An arginine on a helix near the start of the target chain stood out from the alanines, leucines and isoleucine beside it, a charged landmark on a nonpolar patch. The target was the antitoxin Xre-like helix-turn-helix domain-containing protein from Leisingera sp., and the binder was a 117-residue nanobody. All structures and outcomes were computed predictions, and no binding was measured.

Target sequence: MTVDEDELRAIMGAVQRLFALWQLTDEQSAVLLGVTEKTWVRFRSGDHDGPIAADIWKRAANLLSIHASLQVLIGKPQCLKWIHRPNSAPMFAGQSALNTMIDGGLPAIERVKEYLQAELAQ

Starting nanobody: QVQLQESGGGLVQPGGSLRLSCAASGSISYFLDMGWYRQAPGKQREPVAISQLFGPPQYAEPVKGRFTISRDNAQNKVYLQMNSLKPEDTAVYYCWLLIIDELYASWGQGTQVTVSS

Folding the sequences together gives this model.
């Protein structure tokens, strides 16, 4: 699947705003997107005209989908707090979803998205 | 602000087909995820079909093989083709979409689908 440059720019800008709402540090943000902290700081300052690897924008898109699912499941403002809370569900095993995703990268981000979509089914 | 309007619901016999449409209006740049949910009387809202930006569509188990989600980004529309309808599909069907710029899912007002002899 191809994503045009304007769509990609919109996705990356939206994830920047999401990370601010989630109150992530620059270190957490960089790890979650799979970039260096230096690259994240340039991105956050508006310097993101270079090519962006598919892994990075897939992470961004999946994180935005996670946020959308949370808004449906639990609404504002709780949708912004959920990713920080320890979670006893088996896939989190007492870790927060945020730490699960930081530790597991894109596959973990995809699993969290799938978990939330399954919760919507219930 | 984005507003969603569902259409295409109605009364149909078992085995029949319906095509739901959802039109989005307002300031829209790009869609990320889109979907259809339904709520039967006395039950919780449940997902039916989700169109993802990356990857294949996802369908709830009871509708797999019978329902098809599609999207028309140029016209800001999402569709749900419903074939081989069963009485268990009777519900109010809601569309929703995530607008990248708003970090929000917007919901439609719903359209009634009734499958009955």
């Amino acid at each position: 699947m191809t994503v045009d440059e304007d769509e990609l720019r919109a996705i990356m800008g939206a994830v920047q705003r999401l990370f601010a709402l989630w109150q992530l540090t620059d270190e957490q943000s960089a790890v979650l997107l799979g970039v260096t902290e230096k690259t994240w700081v340039r991105f956050r300052s508006g310097d993101h005209d270079g090519p962006i690897a598919a892994d990075i924008w897939k992470r961004a898109a999946n994180l935005l989908s996670i946020h959308a699912s949370l808004q449906v499941l639990i609404g504002k403002p709780q949708c912004l707090k959920w990713i920080h809370r320890p979670n006893s569900a088996p896939m989190f095993a007492g870790q927060s979803a945020l730490n699960t995703m930081i530790d597991g990268g894109l596959p973990a981000i995809e699993r969290v998205k799938e978990y939330l979509q399954a919760e919507l089914a219930q | 602000q984005v507003q969603l309007q569902e259409s295409g619901g109605g009364l149909v016999q078992p085995g029949g087909s319906l095509r739901l449409s959802c039109a989005a209006s307002g300031s829209i740049s790009y869609f990320l995820d889109m979907g259809w949910y339904r709520q039967a009387p006395g039950k919780q809202r449940e997902p039916v079909a989700i169109s993802q930006l990356f990857g294949p569509p996802q369908y709830a188990e009871p509708v797999k093989g019978r329902f098809t989600i599609s999207r028309d980004n140029a016209q800001n529309k999402v569709y749900l083709q419903m074939n081989s309808l069963k009485p268990e599909d009777t519900a109010v069907y809601y569309c929703w979409l995530l607008i990248i710029d708003e970090l929000y899912a917007s919901w439609g007002q719903g359209t009634q689908v009734t499958v009955s002899s």

Numbering ran sequentially along each chain, with no antibody scheme. In the starting model, the binder's CDR3 loop lay against that arginine, R17, and the target helix bearing H67 and Q71. CDR1 and CDR2 covered the target's N-terminal region and the surface around A61. Each trial mutated the incumbent, meaning the best design so far.

Trial 1 tested F54W in CDR2, where phenylalanine rested on target M1, V3 and A61. Predicted affinity registered as flat, and the incumbent stayed. Tryptophan reached target W57 and K58 but left V3, so the larger ring seemed only to exchange one patch for another.

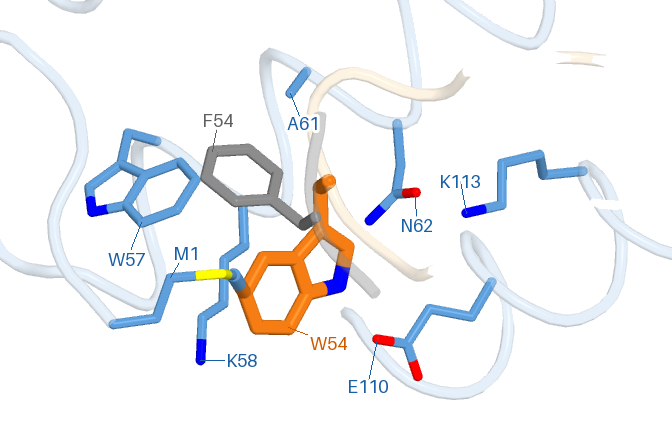
F54W near target M1, W57, K58 and A61, with the old side chain gray, the new one orange and target residues blue. Here and below, any dashes link polar atoms that lie close in one sampled model; the description keeps to bonds found in a majority of the models.

Trial 2 introduced D33I in CDR1, replacing an aspartate hydrogen-bonded to target S65. The model suggested that affinity remained about where it was, and the mutation was dropped. Isoleucine lay against target S65 and A68, and this nonpolar contact may have offset the lost bond.

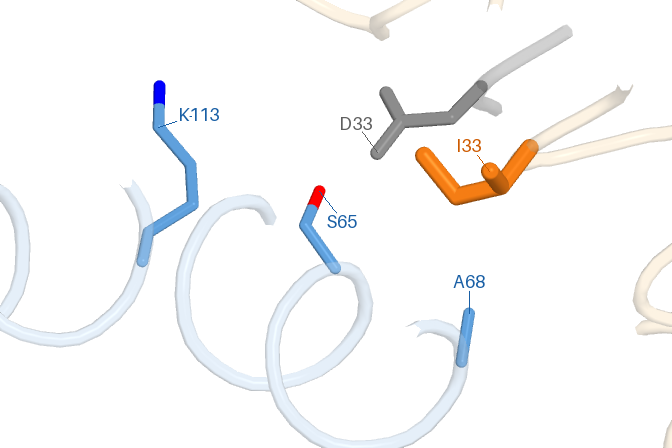
D33I with target S65, A68 and K113.

Trial 3 combined G55N/Q58R in CDR2. The glycine had no stable partner, and the glutamine only grazed target Q117. Predicted affinity was logged as improved, and both mutations were carried forward. N55 hydrogen-bonded to target N62 and R58 to target Q117. Either new polar link could have supplied the gain.

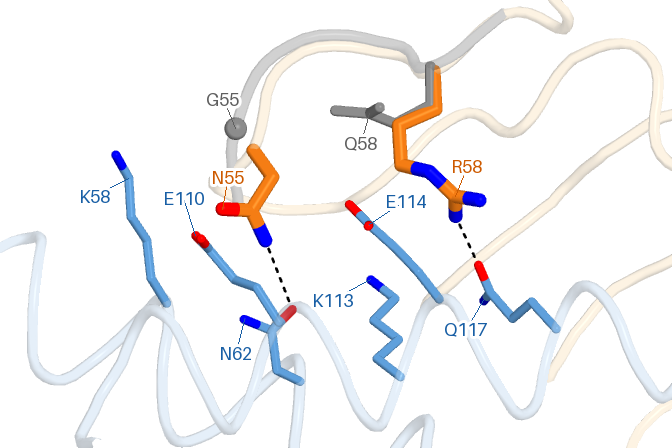
G55N/Q58R with target N62, K113 and Q117, the old binder overlaid on the new pose.

Trial 4 made D33Q/L103Y. In the incumbent, D33 bonded to target S65 and Q117 and formed a salt bridge with K113, while L103 in CDR3 touched target H67 and bonded to Q71 through its backbone. The resulting complex was likely far looser than the incumbent's, and the pair was rejected. The binder could not be placed reliably. Loss of the charge or crowding by tyrosine were plausible causes, but could not be separated.

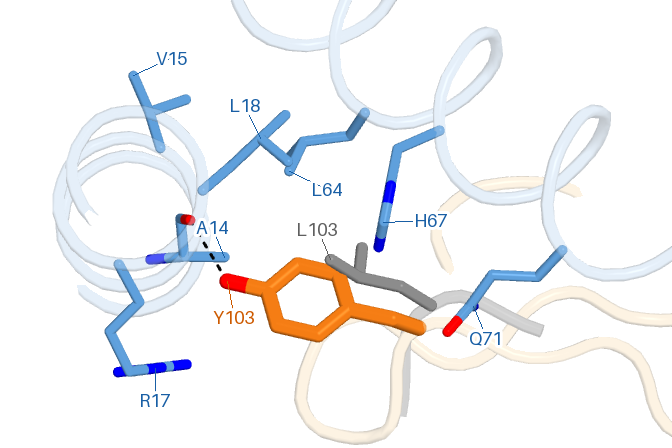
L103Y with target A14, R17, L18, H67 and Q71.

Trial 5 applied N55S/R58K to the residues bonded to target N62 and Q117. The pair likely made the binder neither tighter nor looser and was not kept. Both hydrogen bonds disappeared, but K58 of the binder formed a salt bridge with target E114, which may have compensated.

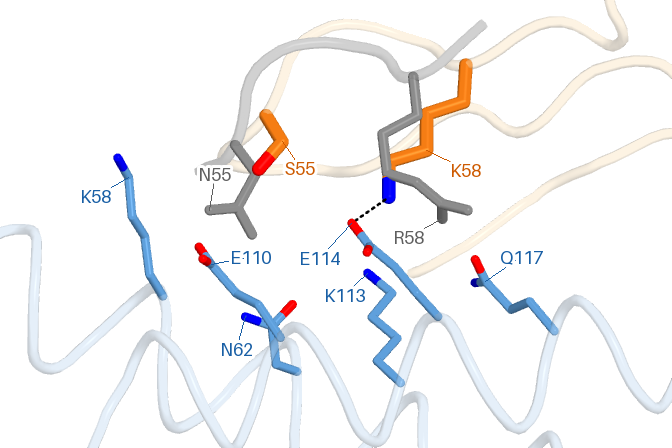
N55S/R58K with target N62, E114 and Q117.

Trial 6 tested L32A, shortening a CDR1 leucine that lay on target A61, L64 and S65. Computed affinity read as level, and leucine was retained. Alanine only brushed target L64, while binder L53 gained contact with target I11, suggesting that neighbors could make up for the missing bulk.

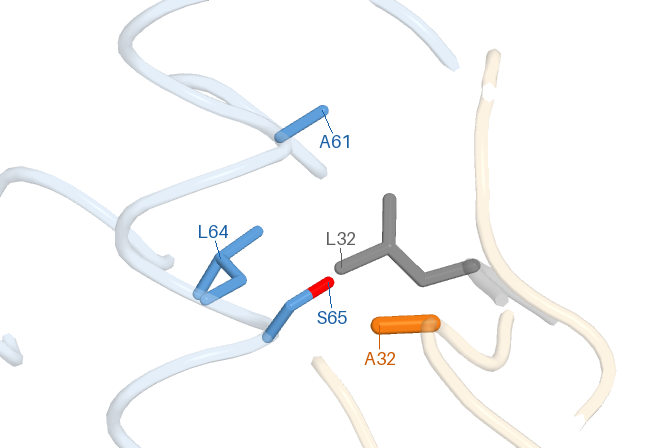
L32A with target A61, L64 and S65.

Trial 7 paired I100M/Y104E in CDR3. The isoleucine touched target A10 and I11, and the tyrosine hardly reached target Q71. The model indicated higher affinity than before, and this variant became the incumbent. M100 added contact with target A14 and a backbone hydrogen bond to R17, while E104 formed a salt bridge with target K76. A flexible nonpolar chain along the helix and an acid facing a lysine could both have helped.

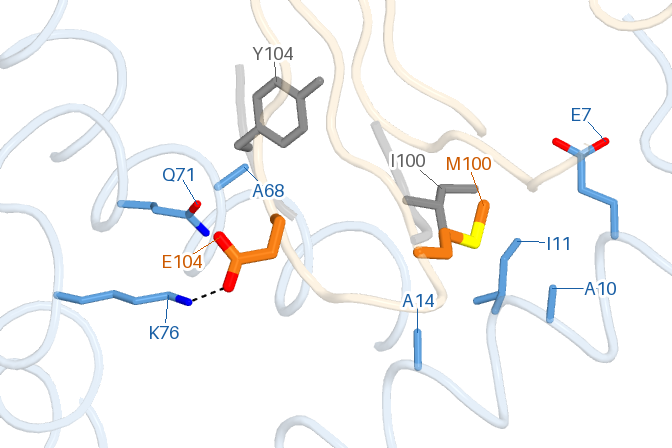
I100M/Y104E with target A10, I11, A14, Q71 and K76.

Trial 8 made Y30F/M100I. Y30 in CDR1 lay over target D6, E7 and A10, and M100 covered target A10, I11 and A14. Predicted affinity was logged as worsened, and the incumbent stood. F30 gave up target D6 and A10 for I11, while I100 traded target A10 for L64 and kept its backbone bond. Neither residue now covered A10, a possible cost that could not be assigned to one mutation.

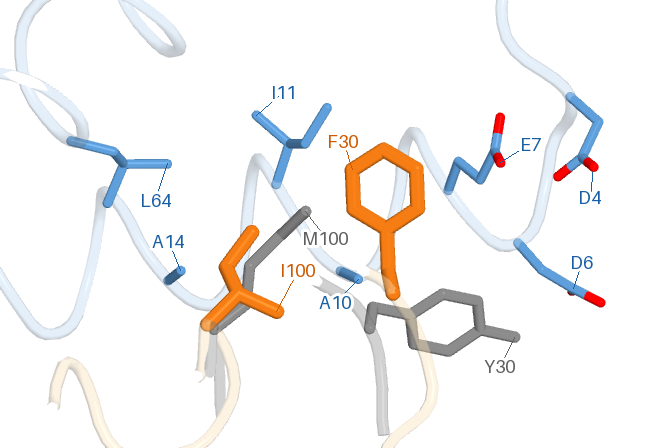
Y30F/M100I with target D6, E7, A10, I11 and A14.

Trial 9 introduced M100V/L103D. Alongside the methionine's patch, L103 sat against target A14, R17 and L18, its backbone bonded to H67 and Q71. The complex was likely looser than with the incumbent, and the variant was discarded. The binder shifted, leaving V100 without a lasting contact and D103 only skimming target Q71. Valine may have been too short, and aspartate probably suited the largely nonpolar patch poorly despite the nearby arginine.

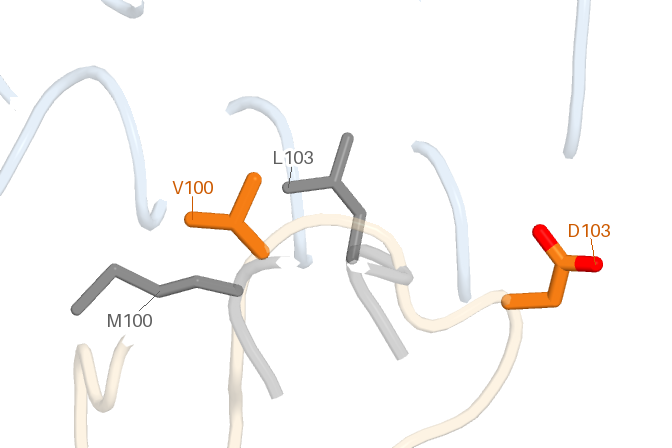
M100V/L103D, with the old binder overlaid on the new pose.

Trial 10 tested L32P/L103V, changing the leucine on target A61 and L64 and the leucine on target A14, R17 and L18. The binder was likely no tighter or looser than the incumbent, which stayed. P32 made no persistent contact, but V103 kept the leucine's partners and both backbone bonds. A smaller side chain thus appeared acceptable at 103 when it was still aliphatic.

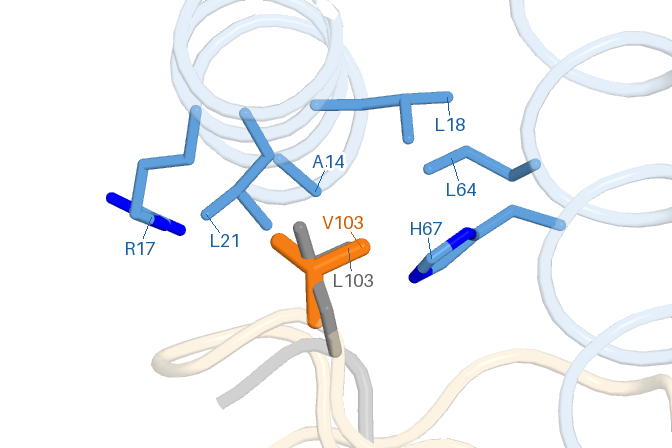
L103V with target A14, R17, L18 and H67.

Trial 11 made D101S in CDR3, where aspartate met target R17 through a backbone hydrogen bond. Predicted affinity was flagged as up, and serine was carried forward. It made the same bond, so the contacts did not explain the gain. A negative charge beside this arginine was apparently unnecessary.

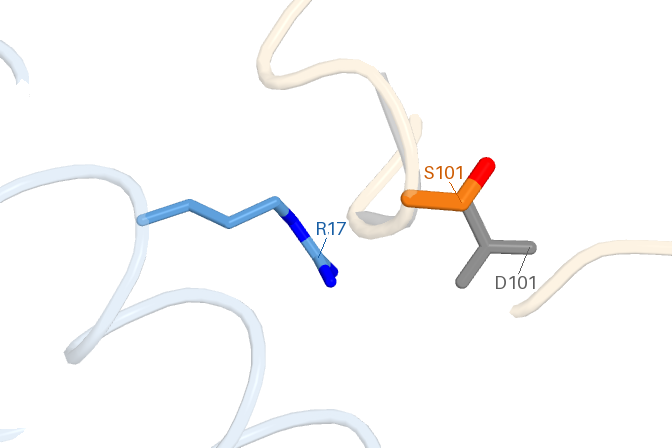
D101S with target R17.

Trial 12 tested M100I alone, where methionine touched target A10 and I11 and its backbone bonded to R17. The model put affinity far lower than before, and methionine stayed. Isoleucine kept the nonpolar contacts but lost the bond. Since that bond had survived in trial 8, its loss was at most a partial explanation. Across the isoleucine and valine variants, branching next to the backbone seemed to fit less well than methionine's flexible chain.

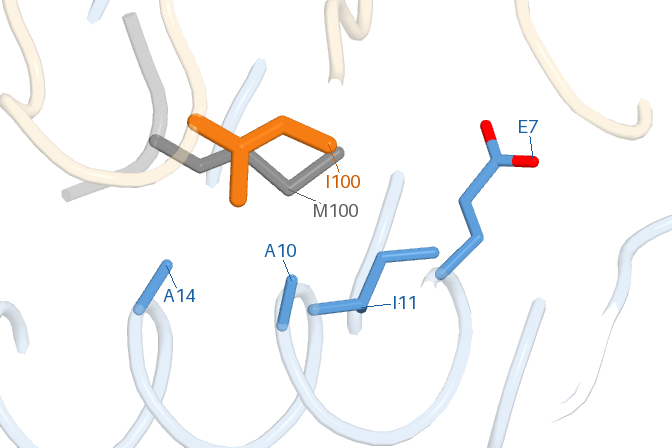
M100I with target E7, A10, I11 and A14.

Trial 13 repeated L32A on the current incumbent, whose leucine touched target A61 and L64. Modelled affinity was logged as improved, and alanine was adopted. A32 retained target L64, while binder D33, L53 and L98 gained target A68, I11 and H67, respectively. The smaller residue may have let the surrounding loops settle closer. Its neutral result in trial 6 suggested that the benefit depended on the CDR3 mutations acquired since.

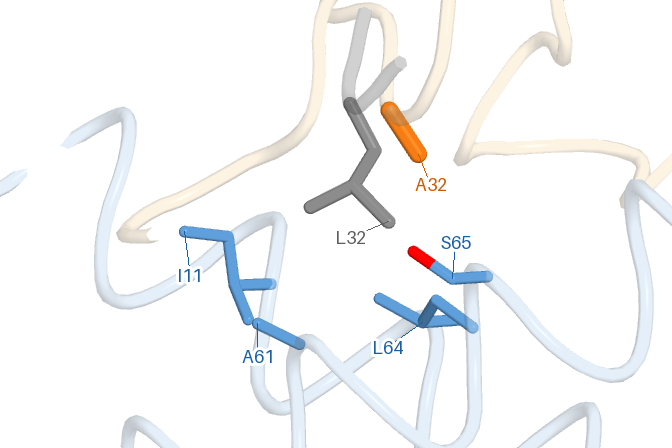
L32A with target I11, A61, L64 and S65.

Trial 14 combined L53P/F54E in CDR2. L53 touched target I11, and F54 nestled among target V3, I11, W57 and A61. The complex was likely much looser than the incumbent's, and the pair was rejected. No dependable binding arrangement emerged. Proline may have distorted the loop, or glutamate may have been costly to bury on a nonpolar surface.

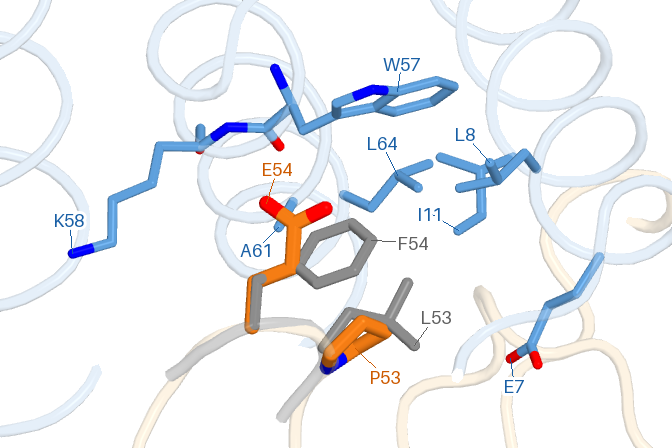
L53P/F54E with target I11, W57 and A61, the variant overlaid on the earlier design's pose.

Trial 15 made Y30N/Q52N. Y30 covered target D6, E7 and A10, and Q52 in CDR2 hydrogen-bonded to target K113 and Q117. The mutations likely produced a looser binder and were dropped. N30 kept only target A10, and N52 only target Q117, consistent with both replacements lacking the reach of the originals.

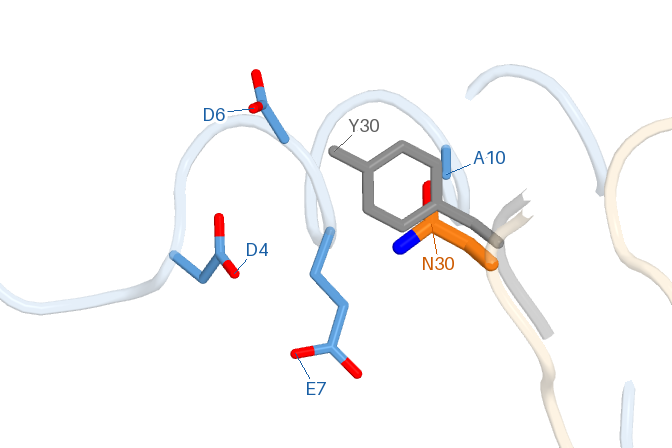
Y30N with target D4, D6, E7 and A10.

Trial 16 tested F54L, removing the ring that contacted target V3, I11, W57 and A61. Expected affinity came out flat, and phenylalanine remained. Leucine held on to W57 and A61 alone, which suggested that nonpolar cover of these target residues mattered more than aromaticity.

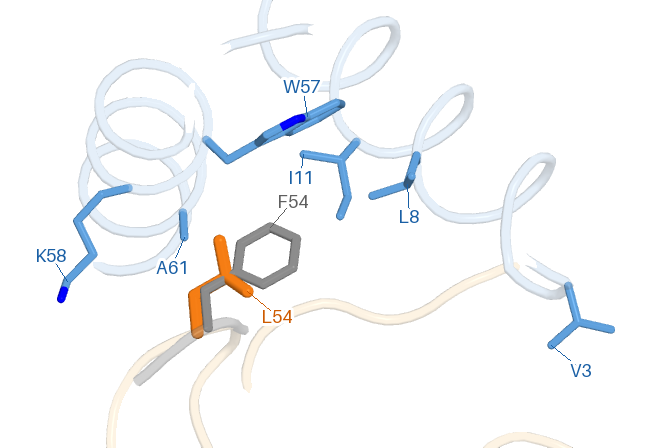
F54L with target V3, I11, W57 and A61.

Trial 17 introduced A105L in CDR3, where alanine touched target Q71 and bonded to it through the backbone. The model suggested higher affinity than before, and leucine entered the incumbent. It preserved the bond and extended onto target A68 and V72, while binder W96 and W107 lost contact with V72. Leucine probably covered this nonpolar stretch of helix more snugly than the tryptophans had.

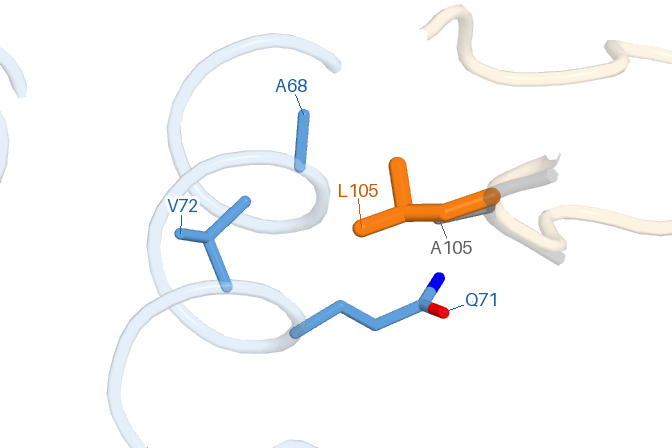
A105L with target A68, Q71 and V72.

Trial 18 applied D33T/E104T to the aspartate bonded to target S65 and the glutamate paired with target K76. Predicted affinity was logged as sharply worsened, and both acids were retained. T33 kept the hydrogen bond and added target A68, whereas T104 lost the salt bridge and scarcely met the target. Because position 33 had earlier tolerated isoleucine, the broken bridge was the likelier cause, although CDR2 contacts also rearranged and neither mutation was tested alone.

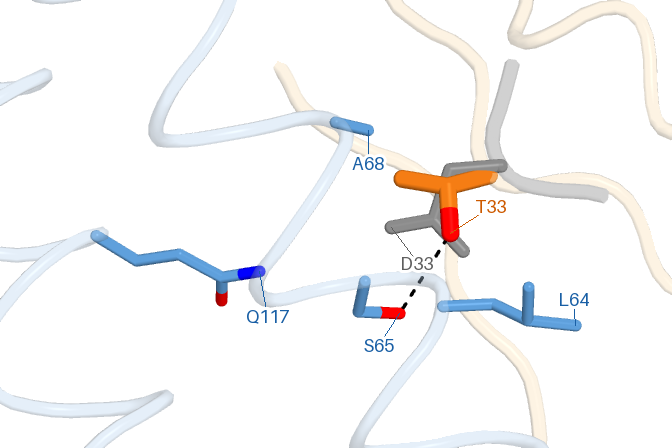
D33T with target L64, S65, A68 and Q117.

Trial 19 made A32N, where alanine rested on target L64. The complex was likely looser than with the incumbent, and alanine was kept. Asparagine found no stable partner, and binder L98 lost target H67. A polar amide was probably a poor match for the leucine surface opposite.

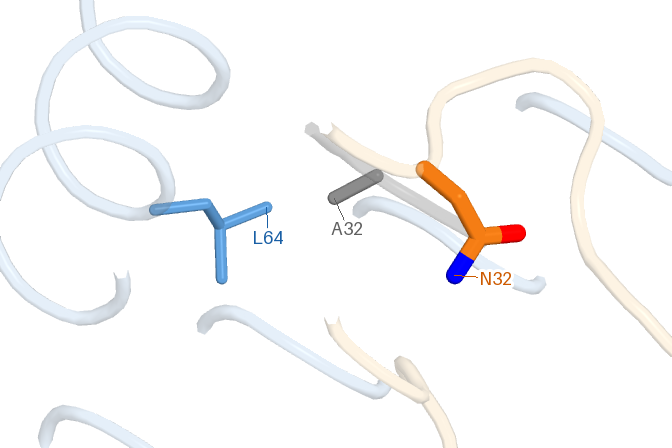
A32N with target L64.

The best design overall was the incumbent from trial 17, carrying L32A/G55N/Q58R/I100M/D101S/Y104E/A105L. It was predicted to bind far better than the starting nanobody, and its interface was modelled with confidence.

Final nanobody: QVQLQESGGGLVQPGGSLRLSCAASGSISYFADMGWYRQAPGKQREPVAISQLFNPPRYAEPVKGRFTISRDNAQNKVYLQMNSLKPEDTAVYYCWLLIMSELELSWGQGTQVTVSS

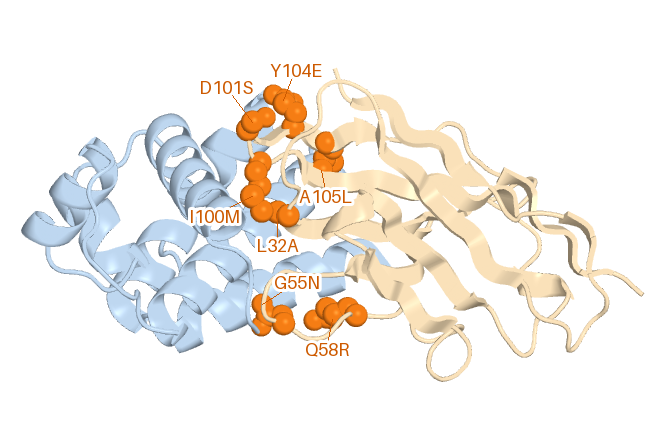
The whole final complex, with the target pale blue, the binder pale orange and side chains that differ from the start as orange spheres.

The predictions favored a binder whose CDR3 laid nonpolar side chains along the target helices while its backbone bonded to target R17, H67 and Q71. That meant methionine at 100 over target A10, I11 and A14, leucine at 103 by target L18 (valine appeared tolerable), and leucine at 105 over target A68 and V72. Serine was preferred to aspartate at 101. In the other loops, the favored design had leucine at 53, phenylalanine or a comparable hydrophobic residue at 54, tyrosine at 30 and, once CDR3 had changed, a small alanine at 32.

Around this core, the predictions favored matched polar partners: binder E104 with target K76, binder D33 with target S65, and binder Q52, N55 and R58 with the target's N62, K113 and Q117. They disfavored isoleucine at 100 and asparagine at 32. On the less specific evidence of paired mutations, they also argued against valine at 100, aspartate or tyrosine at 103, proline at 53, a charge at 54, shorter side chains at 30 and 52, and removal of the acid at 104.